The surface this binder covers has two parts: a helical face where leucine, isoleucine and methionine lie among polar side chains, and an arginine-bearing patch toward the C-terminus. Both belong to a zinc finger DksA/TraR C4-type domain-containing protein from Micrococcales.

Target sequence: MRTRLVADLQSARDLEEKIRLEIAAGIESRRGSSNDEVDDPEGSNTAFEGAQSRAMLDQTSRHAQEISIALVRLDEGTYGTCSSCGGGIATGRLEARPSTEHCISCAA

The starting design, a 73-residue minibinder: MDKKIMKELKKAKKKYLKEFKKETKDASKKKKIILAKEYFQQMARYLVYELGLTVSQALKYSKKFEKEVIKDL

Co-folded model of the target and the binder:
């Protein structure tokens, strides 16, 4: 489990960087008054896309923090115990979401 | 979009939908709606990191699938 959590943390940090680069690229695109996206029939809204990217960055940063907390919980011996109710987290849930702090009943 | 990536996107959708249904089988409709967000946020991260989609593409596909799942509840 620790090896998976360490790898997942690195993946989340790499993803944060990728999202930051895309936000920067989106800002540059808006400044350029770029042409081929002005006529795009999908009608993308660059302010809307910027908000989506910032929301995904926030979600990814929270995910990285969750993984860091899970690693601390492994060291403390509380891994696999729901932080809300104190009950056990199902093995299948931990296999799918190694960093979760909550059982399915307490998940929000 | 590359046909290879479209194939992997379809596989990812099947995987996350299957896991969602299994984990939430006995959950209330309200809880299923809450958990669907968690599952498709995880899918969005996978699409960017593992499949190389842009953030915009990943959010578009994962939100579309999330909405379809919620509509059928």
């Amino acid at each position: 489990m620790r090896t998976r959590l360490v790898a997942d943390l690195q993946s989340a940090r790499d993803l944060e960087e990728k999202i930051r680069l895309e936000i920067a690229a989106g800002i540059e695109s808006r400044r350029g008054s770029s042409n081929d996206e002005v006529d795009d029939p999908e009608g993308s809204n660059t302010a809307f896309e910027g908000a989506q990217s910032r929301a995904m960055l926030d979600q990814t940063s929270r995910h990285a923090q969750e993984i860091s907390i899970a690693l601390v919980r492994l060291d403390e011996g509380t891994y696999g115990t729901c932080s809300s109710c104190g009950g056990g987290i199902a093995t299948g849930r931990l296999e799918a979401r190694p960093s979760t702090e909550h059982c399915i009943s307490c998940a929000a | 979009m590359d046909k290879k990536i479209m194939k992997e996107l379809k596989k990812a959708k099947k995987k996350y939908l299957k896991e969602f249904k299994k984990e939430t089988k006995d959950a209330s409709k309200k809880k299923k709606i809450i958990l669907a967000k968690e599952y498709f946020q995880q899918m969005a991260r996978y699409l960017v990191y593992e499949l190389g989609l842009t953030v915009s593409q990943a959010l578009k596909y994962s939100k579309k699938f999330e909405k379809e799942v919620i509509k059928d509840l």

All structures and binding outcomes here are computed predictions, not measurements. Each mutant is built on the current lead, initially the starting design, and compared with it. Mutations always refer to the binder.

E23R/I34V is a large predicted loss. In the lead, Glu23 on helix 1 forms a salt bridge with target Arg93, and Ile34 on helix 2 rests against target Ala108. The mutant cannot be placed reliably, so its contacts are unknown. Repulsion between arginines is plausible, though the shorter valine may also matter.

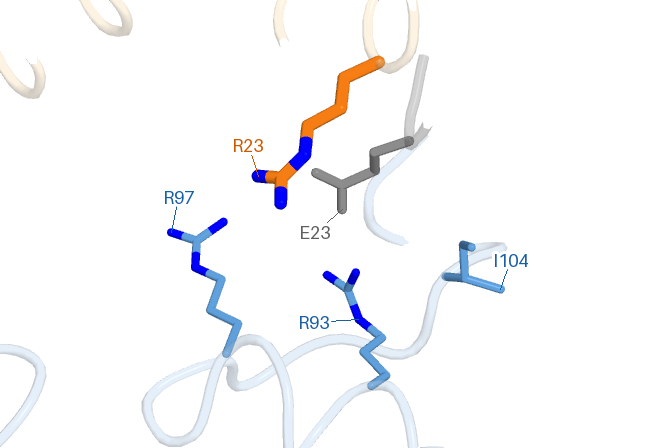
E23R near target Arg93, Arg97 and Ile104, with the old side chain gray, the new one orange and target residues blue. Here and below, any dashes link polar atoms that lie close in one sampled model; the text goes by what most predictions agree on, which may be fewer bonds.

R45H/V48Y is computed to be strongly unfavorable. On helix 2, Arg45 lies along target Leu15, Thr60 and His63 and hydrogen-bonds to Gln59, while Val48 nestles against target Leu15, Lys18 and Met56. No dependable complex emerges, but histidine may lack the reach and tyrosine may be too bulky.

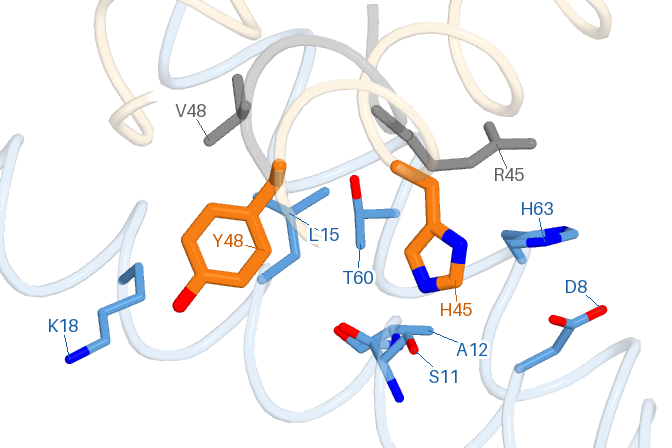
R45H/V48Y beside target Leu15, Lys18, Thr60 and His63.

R45T/V48D is far less likely to bind, by the model. Its docking is uncertain. Threonine is much shorter than arginine, and aspartate would bring a charge next to target Leu15 and Met56, where shedding water is probably costly.

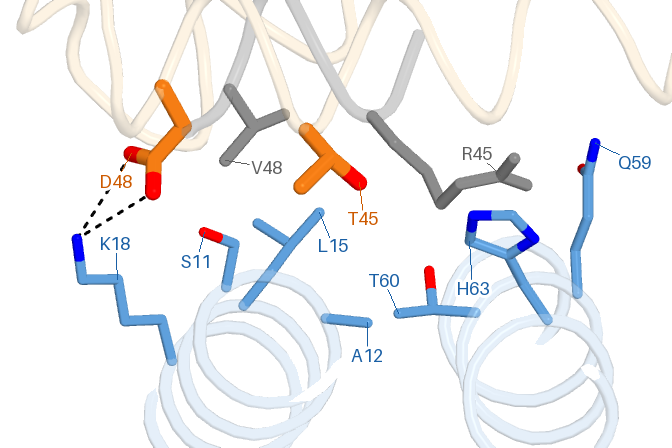
R45T/V48D with target Leu15, Lys18, Gln59 and His63.

With E23Y/V55H, the predicted loss is large. Val55 on helix 3 fits among target Ile19, Glu22, Ser53 and Met56, a site that may not accommodate a polar ring. Tyrosine also removes the charge that paired with target Arg93. Without a trustworthy structure, either could be responsible.

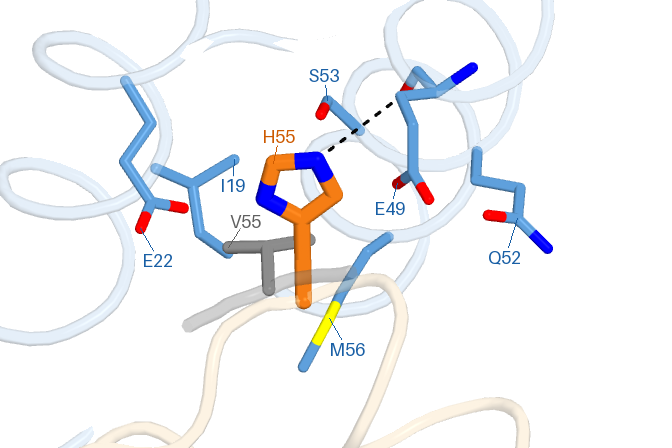
V55H among target Ile19, Glu22, Ser53 and Met56.

E38Q/R45Q comes out strongly unfavorable in the computation. Glu38 on helix 2 forms salt bridges with target Arg93 and Arg97, which a neutral amide cannot reproduce. Glutamine at 45 also offers less reach than arginine. Both explanations are inferences, since the binding mode is unresolved.

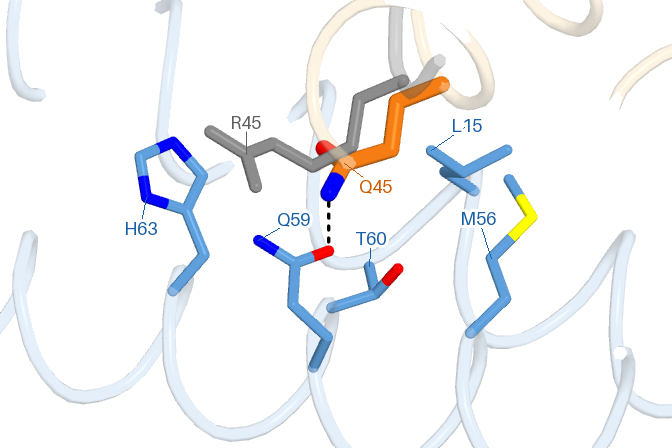
R45Q facing target Leu15, Gln59, Thr60 and His63.

E23L/Y49G leaves predicted binding about unchanged and is not carried forward. Leu23 trades the salt bridge for packing against target Gly92 and Arg93. Tyr49 on helix 2 contacts target Ser11, Asp14 and Leu15 and hydrogen-bonds to Asp14, whereas glycine only grazes Leu15 and Lys18. Elsewhere, binder Lys31 loses its bond to the backbone of target Ala107. Neither replaced side chain seems essential, although opposing effects could be cancelling.

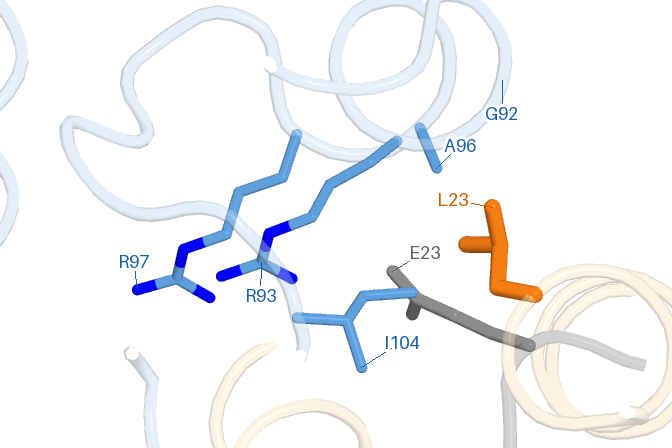
E23L next to target Gly92, Arg93 and Ile104.

By the model, R45K/L59S is much less likely to bind, and it settles into no clear pose. Lysine keeps the charge but lacks arginine's flat, hydrogen-bonding guanidinium group. Serine removes the hydrophobic bulk that Leu59 on helix 3 sets against target Gln52 and Met56, so lysine alone cannot be blamed.

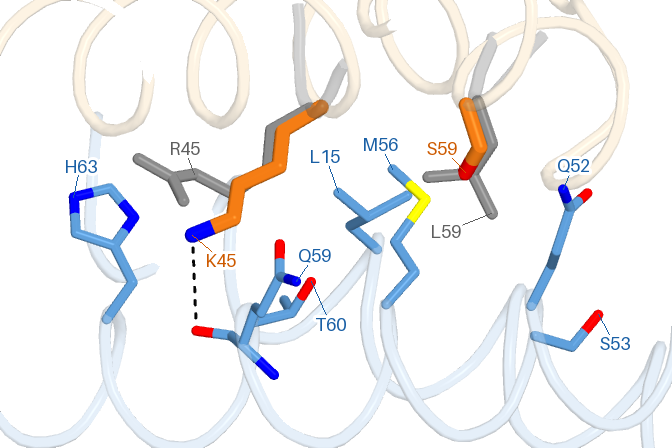
R45K/L59S with target Gln52, Met56, Gln59 and His63.

L35Y/E38M brings a large predicted loss. Leu35 on helix 2 touches target Ile104, where tyrosine may be crowded, and methionine cannot replace Glu38's charge pairing with the target arginines. The new geometry is too uncertain to check either idea.

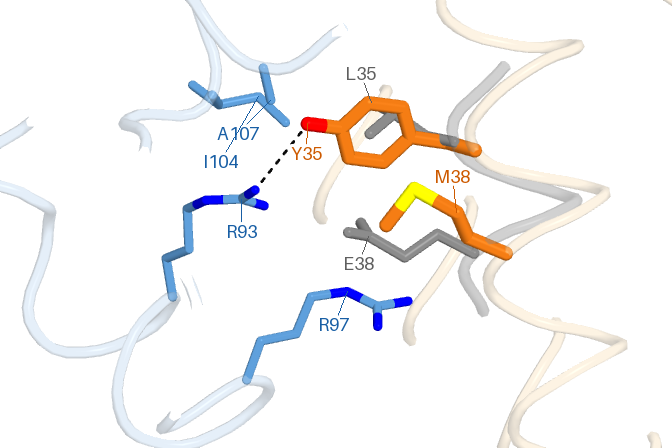
L35Y/E38M near target Arg93, Arg97 and Ile104.

L35N/R45E is computed to be unfavorable, with no reliable placement. Asparagine offers a polar amide to the hydrophobic target Ile104, and glutamate reverses the charge at 45 and cannot donate a hydrogen bond to target Gln59. Either mismatch could contribute.

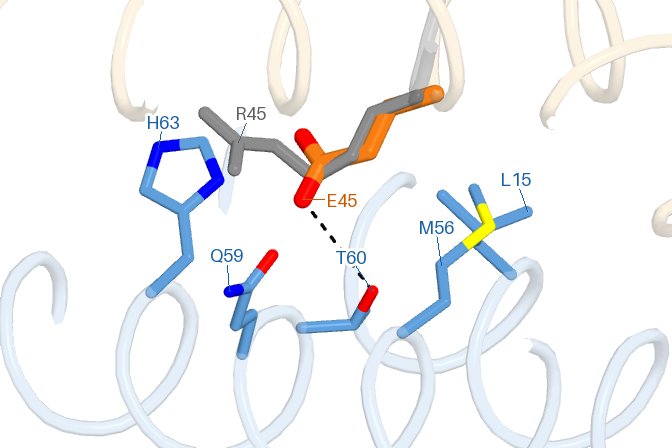
R45E opposite target Leu15, Met56, Gln59 and His63.

For I34W/A44M, the prediction is a loss. Ile34 meets target Ala108, while Ala44, also on helix 2, just brushes target Met56. Both replacements are larger and might prevent the helix from seating, but there are no dependable new contacts to show it.

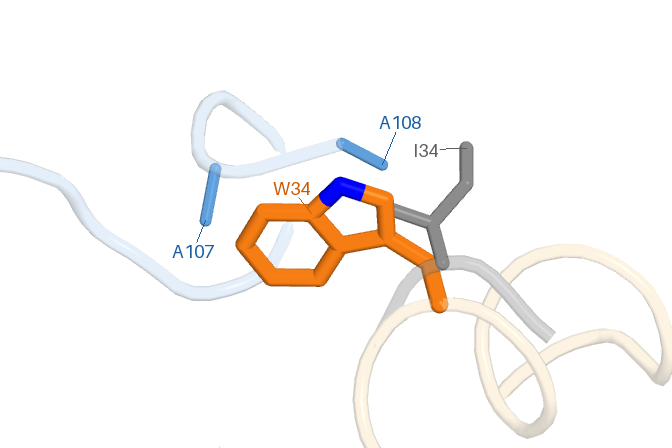
I34W beside target Ala107 and Ala108.

E23W/L59G makes binding less likely, by the model, and leaves the complex ill defined. Tryptophan puts a large ring where an acid paired with target Arg93. Glycine removes the side chain covering target Gln52 and Met56, and may also loosen helix 3.

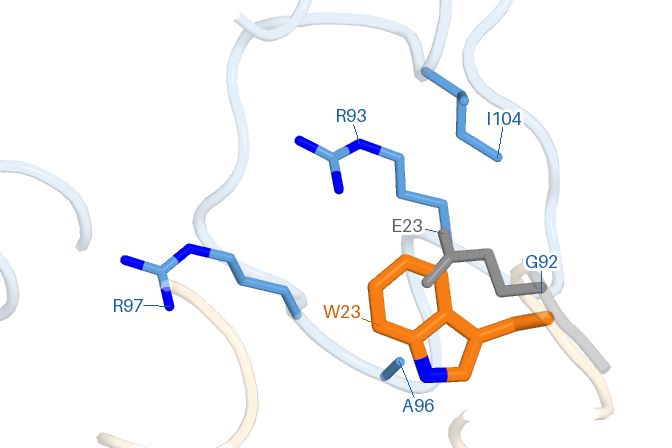
E23W with target Gly92, Arg93, Arg97 and Ile104.

E23D/R45W is a predicted loss. Aspartate keeps the charge facing target Arg93 but shortens its reach, while rigid tryptophan may be unable to follow arginine's path past target Leu15 and His63. The mutant's own contacts cannot be assigned.

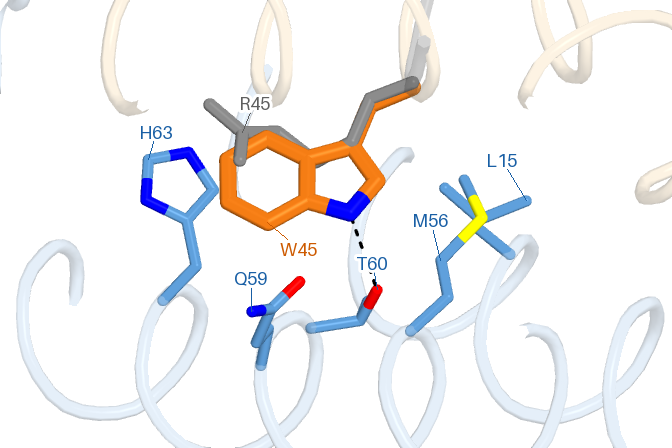
R45W against target Leu15, Gln59, Thr60 and His63.

A44S/Y49G is a predicted gain and becomes the current lead. Where alanine hardly reached target Met56, Ser44 sits against it and hydrogen-bonds to target Gln59. Gly49 again gives up tyrosine's contacts with target Ser11 and Asp14. Binder Lys31 gains packing with target Ser105, and binder Glu23 loses its contact with target Ile104. A small hydroxyl plausibly suits this partly polar spot, but neither mutation is tested alone, so the credit belongs to the pair.

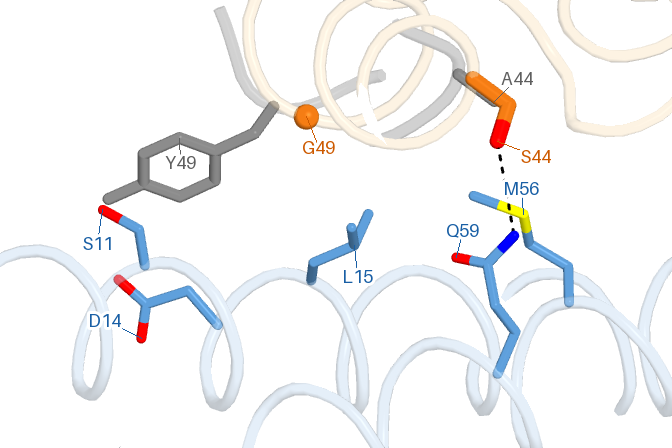
A44S/Y49G with target Ser11, Asp14, Leu15, Met56 and Gln59.

On this new lead, E23L/E38R is computed to be highly unfavorable. No convincing pose forms. Both acids that paired with target Arg93 are gone, and Arg38 would face that residue and target Arg97 with a like charge. Since E23L was tolerated alongside Y49G, position 38 is the likelier cause, though losing both acids may compound the effect.

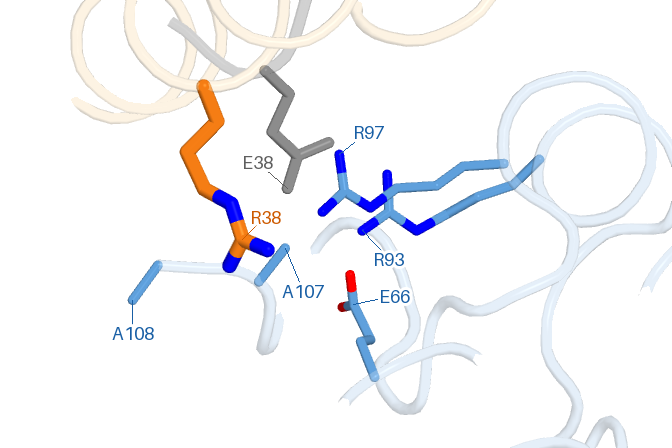
E38R near target Glu66, Arg93 and Arg97.

R45T/T54H is less likely to bind than the lead, by the model. Thr45 still touches target Leu15 and Met56, but loses arginine's contact with target His63 and its hydrogen bond to Gln59. Binder Ser44 also loses its bond to target Gln59, although binder Gln41 gains one. In the loop before helix 3, His54 leans on target Glu22, which threonine only skimmed. The added contacts apparently fail to make up for the shorter side chain at 45.

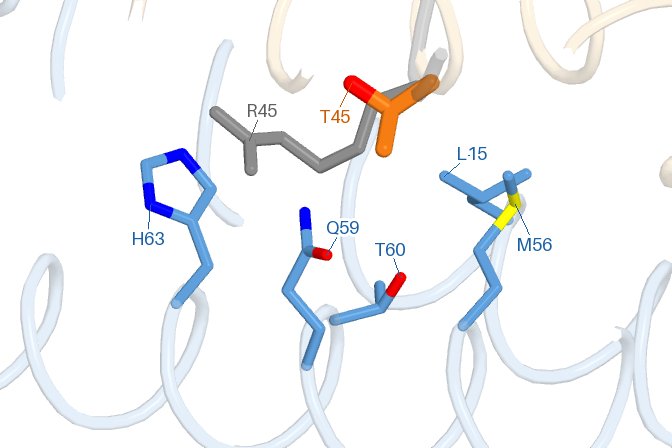
R45T alongside target Leu15, Met56, Gln59 and His63.

L35V/V48I gives a large predicted gain and takes over as the lead. Val35 keeps leucine's contact with target Ile104. Ile48 retains valine's packing on target Leu15 and Lys18 and its backbone hydrogen bond to Lys18, and also reaches target Met56. Binder Arg45 adds a hydrogen bond to target His63, while Ser44 loses its bond to target Gln59, suggesting that bond is dispensable. Isoleucine's extra carbon may fill the hydrophobic patch better, but its effect cannot be separated from that of L35V.

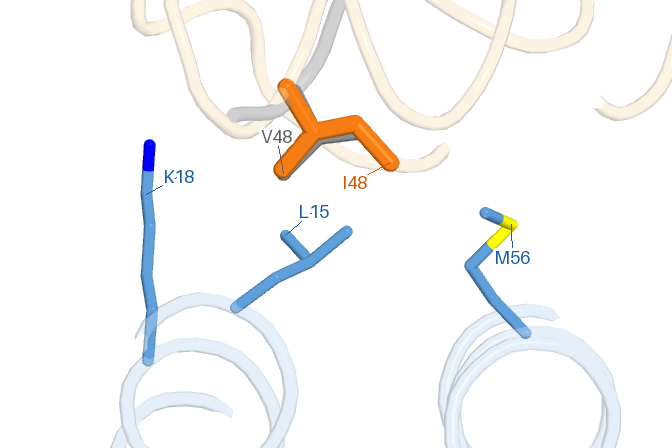
V48I among target Leu15, Lys18 and Met56.

The best design overall carries L35V/A44S/V48I/Y49G and is, by the model, far more likely to bind than the starting design.

Its sequence: MDKKIMKELKKAKKKYLKEFKKETKDASKKKKIIVAKEYFQQMSRYLIGELGLTVSQALKYSKKFEKEVIKDL

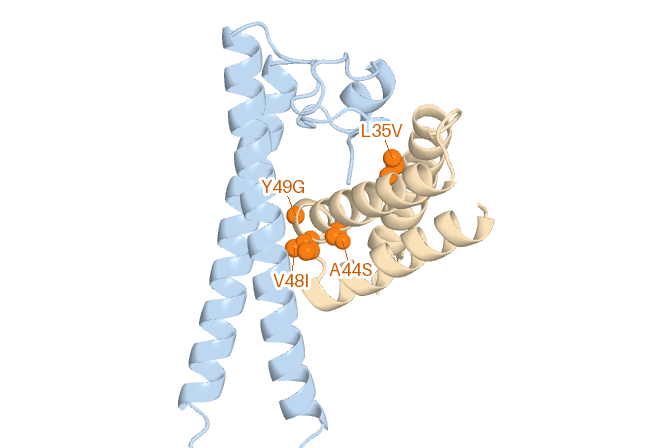
The whole final complex, target pale blue and binder pale orange, with side chains that differ from the start as orange spheres.

At the target's C-terminal patch, the predictions favor acidic partners for Arg93 and Arg97. Binder Glu38 pairs with both, and every mutant replacing it is a large predicted loss, always with a second mutation present. Binder Glu23 joins that pairing but appears more tolerant. Around them, binder Lys31 and Gln42 hydrogen-bond to the target backbone, while Ile34 and Val35 supply compact hydrophobic contacts with target Ala107, Ala108 and Ile104.

On the helical face, the predictions favor arginine at binder position 45, long enough to lie across target Leu15 and Met56 and bond with Gln59 and His63. No mutant replacing it matches its lead. The preferred binder surrounds it with a small serine at 44 and aliphatic side chains at 48, 55 and 59, and does without the tyrosine at 49. With the caution that all mutations came in pairs, the predictions argue against positive charge facing the target arginines, bulky rings at binder positions 34, 35, 48 and 55, an acid at 48, and cutting back Leu59.